# Fitting a nanobody to a PqqD family protein

The surface this nanobody covers is a patch of beta strands and loops with helices alongside, where hydrophobic side chains lie among acidic ones and exposed backbone. It belongs to the target, a PqqD family protein from an unclassified Rhodococcus.

The target sequence, possibly one domain of the protein: MSQTFVVEASRVTWTNSGVEIVILDLEGSQYFALNESGCELWPLLVNGTSRDDMIAKLVDEYKISEDVAAQDVDALLDGLLERNIVKVADGSI

The starting binder: QVQLVESGGGSVQAGGSLRLSCAASGSISSIKGMAWFRQAPGKGREGVAVIASATVYRDAVKGRFTISQDNAKNTLYLQMNSLKPEDTAMYYCAAARAVRYSFRLLYLDAVDYWGQGTQVTVSS

Predicted structure:
Amino acid sequence: MSQTFVVEASRVTWTNSGVEIVILDLEGSQYFALNESGCELWPLLVNGTSRDDMIAKLVDEYKISEDVAAQDVDALLDGLLERNIVKVADGSI
Amino acid sequence: QVQLVESGGGSVQAGGSLRLSCAASGSISSIKGMAWFRQAPGKGREGVAVIASATVYRDAVKGRFTISQDNAKNTLYLQMNSLKPEDTAMYYCAAARAVRYSFRLLYLDAVDYWGQGTQVTVSS
């Protein structure tokens, strides 16, 4: 059973600079940035995505192993969830 | 060590304008981005605008506020036009160094430095 992760749009606003995603936390005292590789994943997260889809995206785009992609996706999701930038979506509608 | 000093706050009638400045000094080569935050009495601090590789604004200030910087003077600005009573707050300059949370894909910047703030008061 895969979970769906989605940006918490009520808490953040963002802009893609072409090299980074710059994210302003509307509710807190921080801003964040995602590097160029995070820019490939951010649109998926905006629409709602799974762990496996993000891994596949990185493998396809960067030709890295699935194990490396999984480590990086898990680190990204952990960081975004901890900061309330993304959430686990309620079940499918 | 980075020091941030705000100036340009004051009192203005609704519809007026103010320009905030923030002078940065110290180890400024490590700064990746700068921002303005604000805090009204009895409320939490909230993000207003950030300037890094792009600019991002809180929706409530889009079209009225402009964040900018002069790298030659190491100074951050916030031009505030069409001011409203709800813009009344202490405004803080903030700076972040790059922080890496992943070796290959991701970093998250985090604010490391804060100014002491400058008060903006907008009367109706």
């Amino acid at each position: 059973m895969s979970q769906t992760f989605v940006v918490e749009a009520s808490r953040v606003t963002w802009t893609n600079s072409g090299v980074e995603i710059v994210i302003l936390d509307l509710e807190g005292s921080q801003y964040f940035a995602l590097n160029e590789s995070g820019c490939e994943l951010w649109p998926l997260l905006v629409n709602g995505t799974s762990r496996d889809d993000m891994i596949a995206k990185l493998v396809d785009e960067y030709k890295i192993s699935e194990d490396v992609a999984a480590q990086d996706v898990d680190a990204l999701l952990d960081g975004l969830l901890e900061r309330n930038i993304v959430k686990v979506a309620d079940g499918s509608i | 060590q980075v020091q941030l000093v705000e100036s340009g706050g004051g009192s203005v009638q609704a519809g007026g304008s103010l320009r905030l400045s923030c002078a940065a000094s110290g180890s400024i080569s490590s700064i990746k981005g700068m921002a303005w935050f604000r805090q009204a009495p009895g409320k939490g601090r909230e993000g207003v605008a950030v300037i890094a590789s792009a600019t991002v604004y809180r929706d409530a200030v889009k079209g009225r506020f402009t964040i900018s910087q002069d790298n030659a003077k190491n100074t951050l600005y916030l031009q505030m036009n069409s001011l409203k009573p709800e813009d009344t707050a202490m405004y803080y300059c903030a700076a972040a160094r790059a922080v890496r949370y992943s070796f290959r894909l991701l970093y998250l910047d985090a604010v490391d430095y804060w100014g002491q703030g400058t008060q903006v008061t907008v009367s109706s």

Initially, the binder's A35, V50, A96 and V111 gather around target Y31. In the CDR2 loop, V56 rests against target T13, W14, V22 and L24, while L105 in CDR3 reaches the helices. Numbering is sequential along each chain, with no antibody scheme.

Structures and outcomes alike are computed rather than measured, with each outcome reflecting how a structure prediction model rates that variant's interface. Every trial mutates the best binder so far, called the template.

## 1. What does S to N at position 53 do?

The modelled interface deteriorates. In CDR2, S53 hydrogen bonds to target S17 and E20. The longer asparagine may fit poorly in this template, but the variant cannot be placed reliably enough to tell.

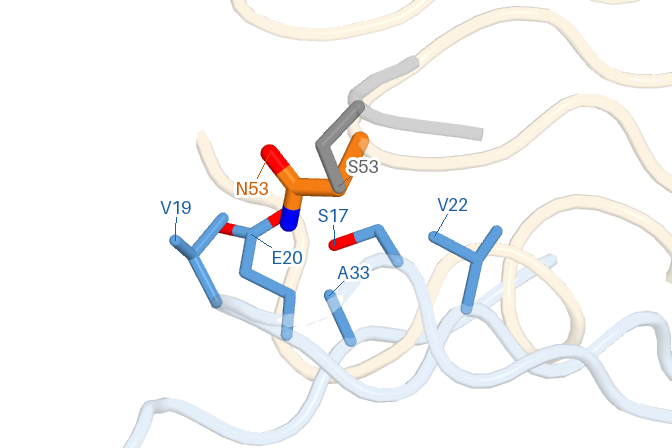
S to N at position 53, overlaid on the earlier pose, with the old side chain gray, the new one orange and target residues, including S17 and E20, blue. Here and below, any dashes link polar atoms that lie close in one sampled model; only those that persist from model to model count as bonds in the text.

## 2. What about V to F at position 56, R to Y at 104, L to T at 106 and V to H at 111?

The predicted effect is negative. R104 and L106 only graze the target, whereas V56 lies against its strands and V111 against its Y31. Rings might crowd these valine sites, though the pose is uncertain and no mutation is isolated.

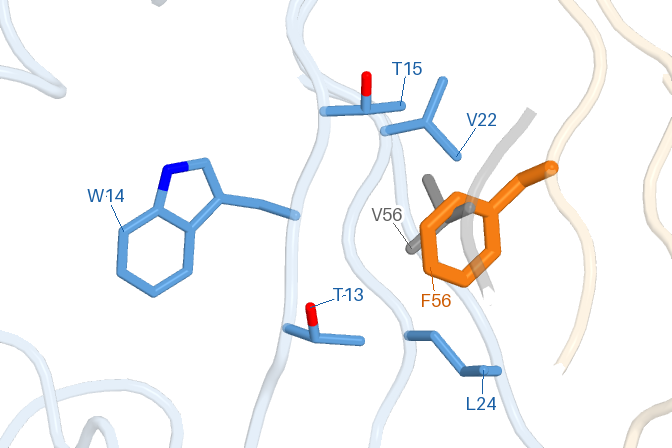
V to F at position 56, with target T13, W14, V22 and L24.

## 3. How do L to P at position 108 and D to A at 109 fare?

Together they make the modelled interface deteriorate, leaving no dependable pose. L108 leans on target F32, while D109 makes little contact. Proline restricts the backbone and may distort CDR3.

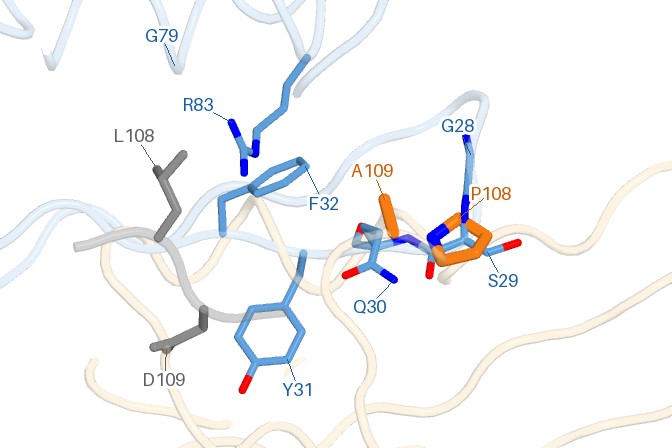
L to P at position 108 and D to A at 109, overlaid on the earlier pose near target Y31 and F32.

## 4. What happens with L to F at position 108?

The modelled interface improves, and this becomes the template. The side chain trades target F32 for A33, and binder Y107 takes up F32. Binder F37 and A96 also gain contacts with target Y31, suggesting that the ring helps seat its surroundings.

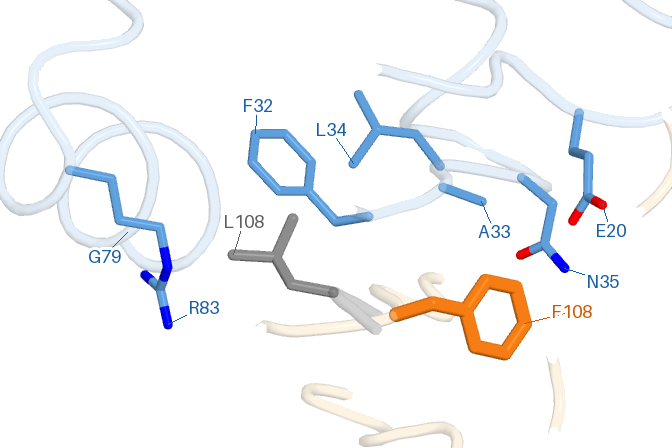
L to F at position 108, with target F32, A33 and L34.

## 5. What follows from S to T at position 102 and F to H at 108?

The predicted effect is strongly negative. In the template, S102 hydrogen bonds to target D72 and F108 touches target A33. Polar histidine may substitute poorly for phenylalanine, but the new arrangement is unclear and either mutation could be responsible.

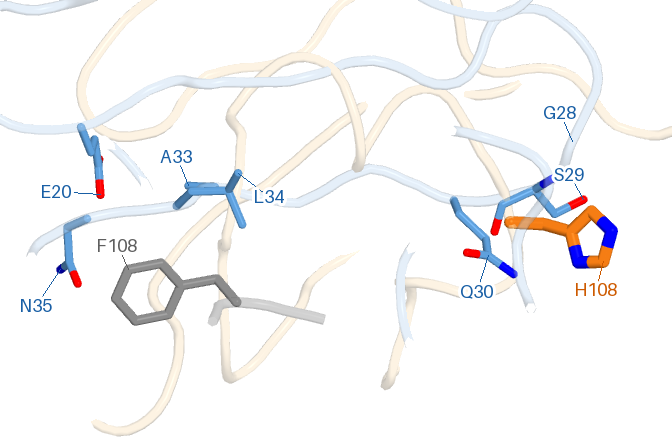
F to H at position 108, overlaid on the earlier pose near target A33, L34 and N35.

## 6. What do A to S at position 54 and V to A at 111 bring?

Their predicted effect is positive, and both are kept. A111 still meets target Y31, while S54 only brushes target T15 and S17, where alanine sat closely. Binder F37 and A52 lose contacts too, so the contacts do not explain the gain.

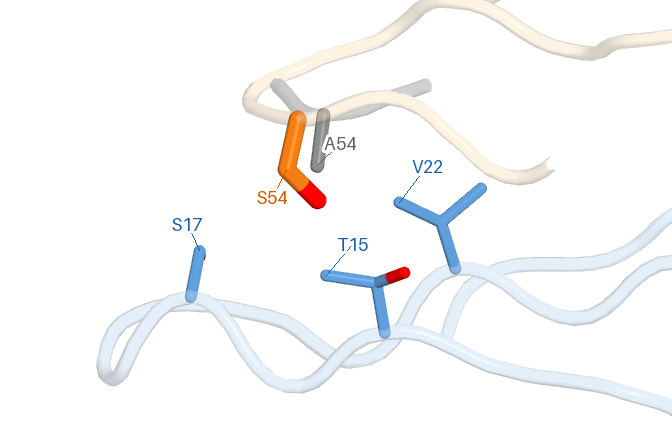
A to S at position 54, with target T15, S17 and V22.

## 7. How about T to L at position 55, A to S at 94, Y to K at 101 and D to I at 109?

The modelled interface is essentially unchanged, so the template stays. S94 gains a hydrogen bond to target Y31, while I109 gives up a salt bridge to target R83. Position 55 keeps its backbone bond to target T15, and 101 has no lasting contact. Gains and losses may cancel.

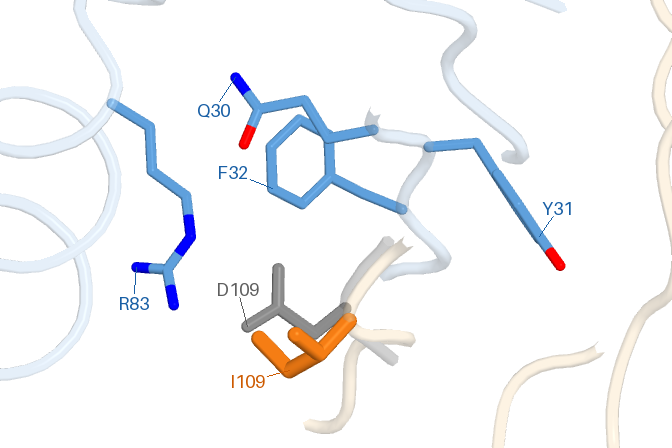
D to I at position 109, with target Y31 and R83.

## 8. What does S to N at position 53 do in this template?

The modelled interface improves, and N53 is carried forward. It drops serine's hydrogen bond to target S17 but holds on to E20, which binder S54 now also hydrogen bonds. The same mutation was unfavorable in trial 1, so context matters. Serine at 54 is a plausible cause, although positions 108 and 111 have also changed.

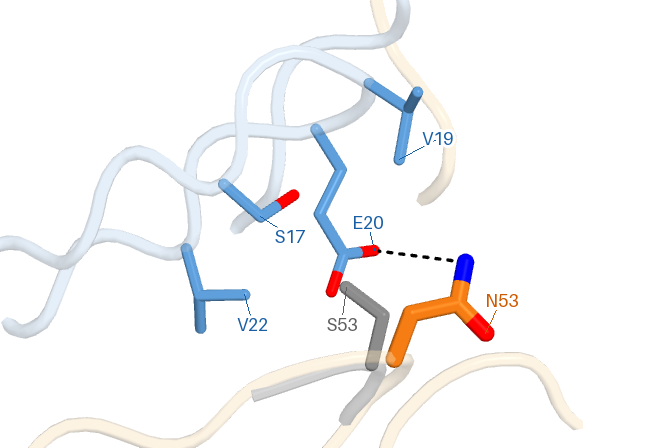
S to N at position 53, with target S17, V19 and E20.

## 9. What comes of R to I at position 58?

The effect is predicted to be negative. R58 in CDR2 lies against target L26 and hydrogen bonds to its backbone. Isoleucine hardly reaches L26 and its side chain cannot make that bond, which probably outweighs new bonds in CDR3.

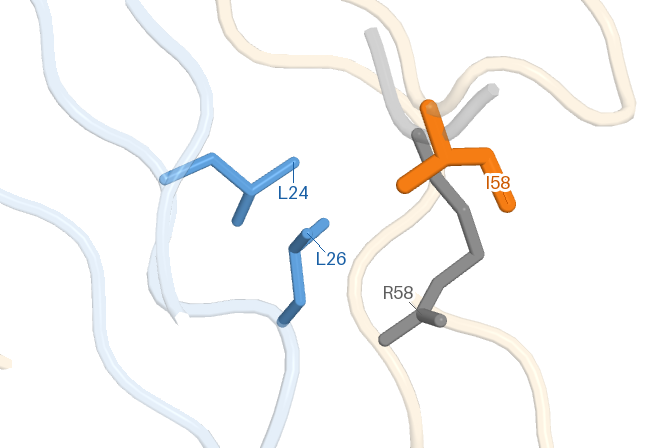
R to I at position 58, with target L24 and L26.

## 10. What about V to Y at position 50, V to I at 56, S to F at 102 and F to L at 103?

The modelled interface deteriorates sharply, with no trustworthy placement. Both valines cover target V22 and L24, while positions 102 and 103 merely skim target D72. Overfilling the valine sites is one possible explanation.

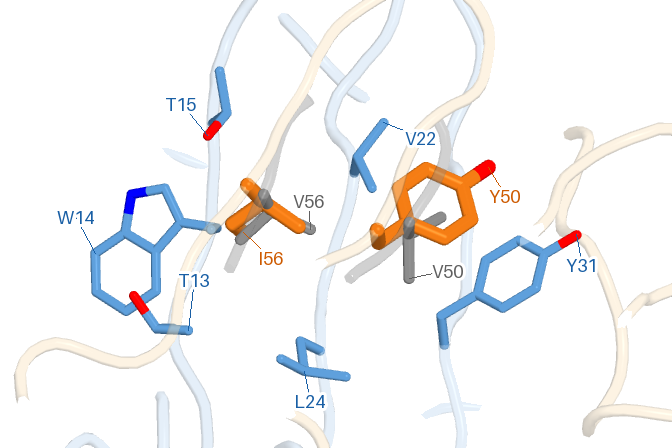
V to I at position 56 and V to Y at 50, with target V22, L24 and Y31.

## 11. How does R to T at position 58 fare?

A large negative effect is predicted, and the pose becomes uncertain. Like isoleucine, threonine is short and branched, so it probably cannot match arginine's reach to the backbone of target L26.

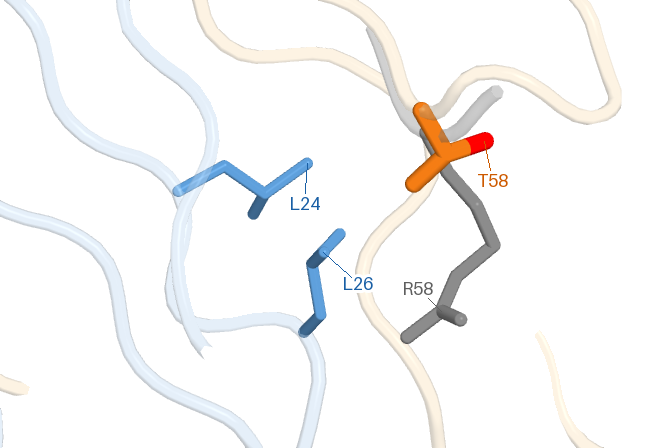
R to T at position 58, with target L24 and L26.

## 12. What happens with L to Y at position 105?

The predicted effect is about neutral, and leucine stays. Tyrosine keeps a backbone bond to target N35 but loses leucine's packing against S37, L41, D72 and L76. The contacts leave unexplained why this costs so little.

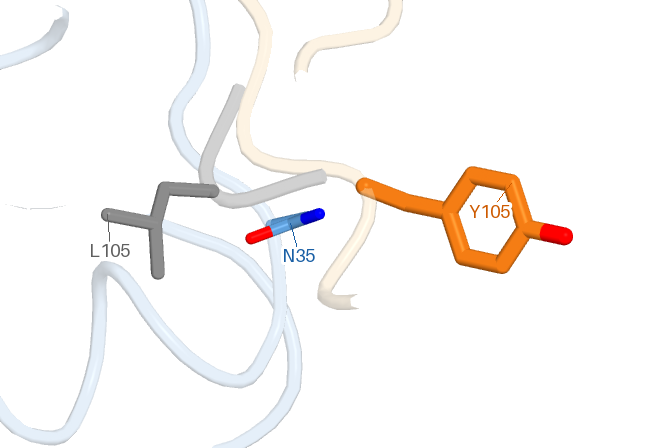
L to Y at position 105 near target N35, with the old binder overlaid on the new pose.

## 13. What follows from S to F at position 54, R to T at 58, A to L at 94 and A to Y at 110?

The modelled interface deteriorates greatly, and its geometry is unresolved. The original residues engage target E20 (from 54), L26 (from 58) and Y31 (from 94 and 110). Threonine at 58 was very unfavorable alone, so the bulkier replacements cannot be judged separately.

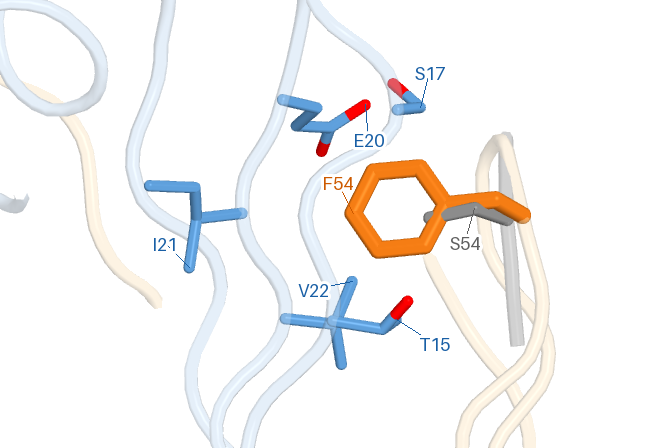
S to F at position 54, with target T15, S17 and E20.

## 14. What do K to S at position 32, R to E at 97, Y to R at 101 and S to G at 102 bring?

The modelled interface improves, and all four enter the template. None of these CDR1 and CDR3 positions holds the target steadily just before or after, though S102 grazed target D72. Binder A110 even loses a backbone bond to target Y31. The contacts offer no explanation, but loop shape or charge might matter.

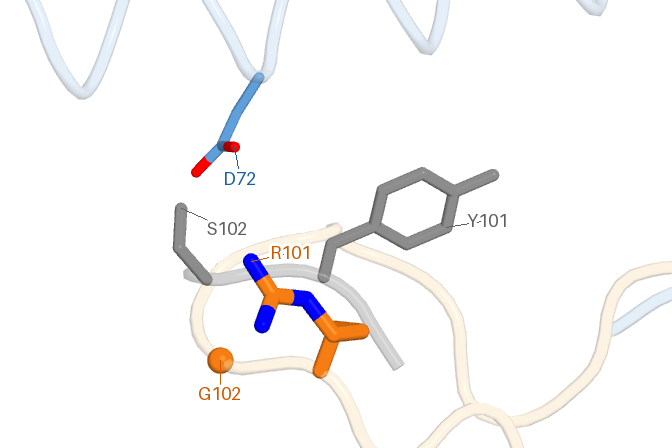
S to G at position 102 and Y to R at 101, with target D72.

## 15. What does F to L at position 103 do?

The modelled interface holds about level, and the template is retained. Phenylalanine has no stable contact and leucine only brushes target A75, consistent with a peripheral position.

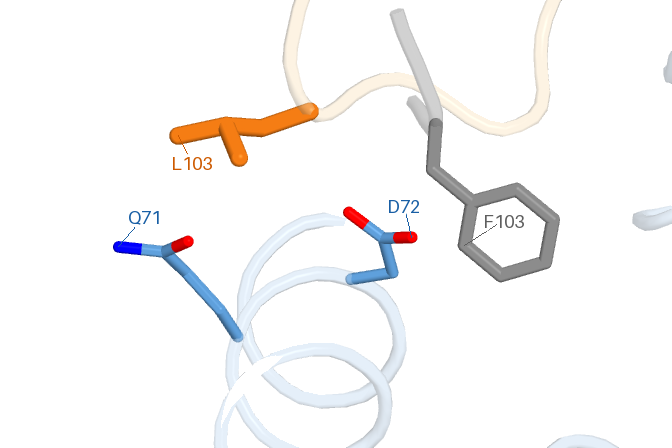
F to L at position 103 near target Q71 and D72, with the old binder overlaid on the new pose.

## 16. What comes of F to L at position 108?

The predicted effect is negative and large. F108 nestles against target Y31, F32 and A33, pairing its backbone with A33. Leucine instead meets F32, G79 and L80, and binder A95 and L105 lose backbone bonds to the target. As in trial 4, the ring appears to organize CDR3.

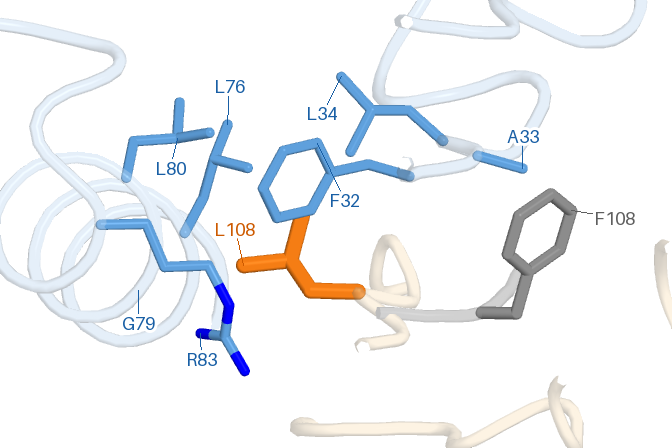
F to L at position 108 near target F32, A33 and L80, with the old binder overlaid on the new pose.

## 17. How about V to S at position 56, L to V at 105, L to F at 106 and A to V at 110?

The modelled interface deteriorates severely, and no reliable pose emerges. V56 covers the target's strands, L105 its helices and L106 its L34, while A110 makes scant contact. Shrinking the first two may sacrifice hydrophobic packing, but the mutations cannot be separated.

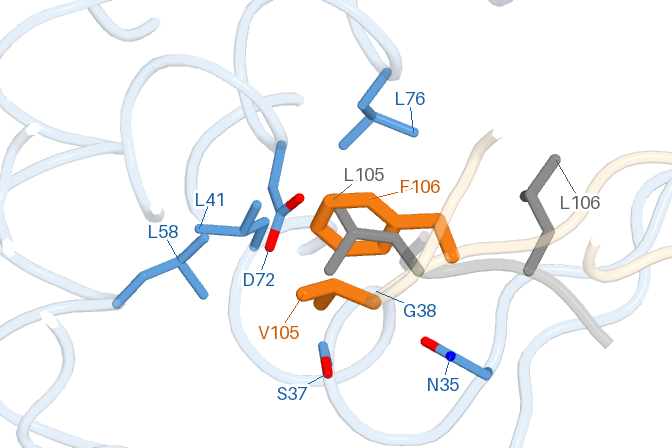
L to V at position 105 and L to F at 106, with target N35, S37, D72 and L76.

## 18. How does A to E at position 52 fare?

Its predicted effect is strongly negative. A52 sits just within reach of target E20 and V22. Glutamate would put bulk and negative charge beside another acid, a plausible conflict that the uncertain pose cannot confirm.

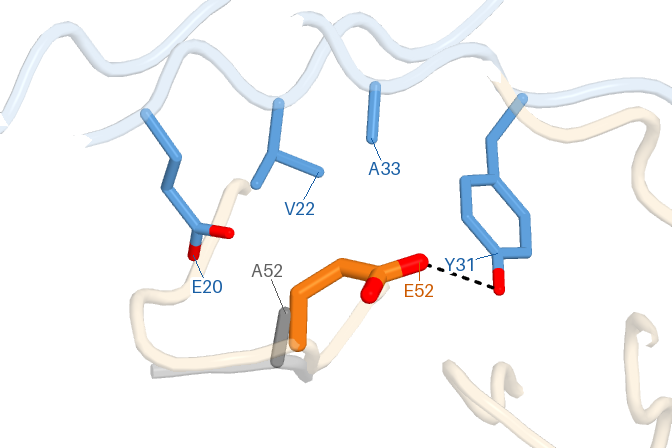
A to E at position 52, with target E20 and V22.

## 19. What happens with T to H at position 55?

The modelled interface deteriorates, so threonine stays. The backbone bond to target T15 persists, and binder A110 regains its bond to target Y31, leaving the decline unexplained.

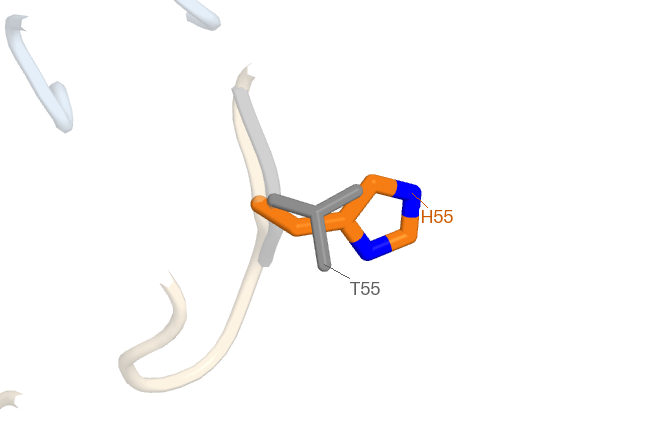
T to H at position 55, with no target residue close enough to draw.

## What the predictions favor

The best design comes from trial 14: QVQLVESGGGSVQAGGSLRLSCAASGSISSISGMAWFRQAPGKGREGVAVIANSTVYRDAVKGRFTISQDNAKNTLYLQMNSLKPEDTAMYYCAAAEAVRRGFRLLYFDAADYWGQGTQVTVSS

It carries S32, N53, S54, E97, R101, G102, F108 and A111. Its modelled interface is far better than the starting one, though predicted with only moderate confidence.

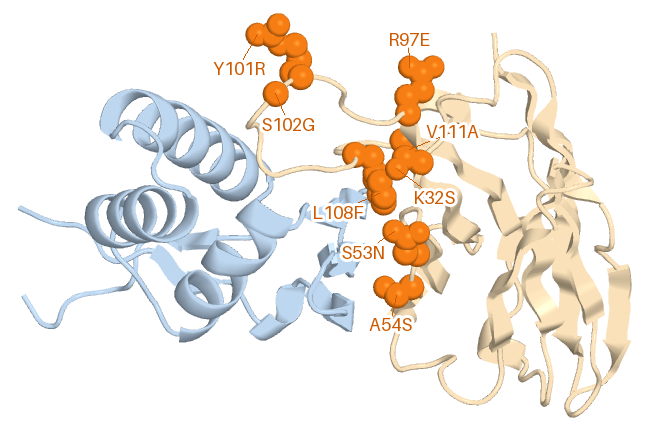
The final complex, with the target pale blue, the binder pale orange and side chains that differ from the start as orange spheres.

The predictions favor a binder that surrounds target Y31 with small side chains (A35, V50, A94, A96, A111) and the rings of F37 and F108. Phenylalanine at 108 has the clearest support, and both it and Y107 pair with the backbone of target A33. Binder L105 covers the helices, although tyrosine is tolerated there.

In CDR2, they favor polar N53 and S54 together at target E20, a compact hydrophobic V56 on the strands, and a long hydrogen bond donor, R58, at target L26. They argue against glutamate at 52, histidine at 55, short branched residues at 58 and leucine at 108. Resizing V50 or V56 also looks risky, though that evidence comes only from combined mutations.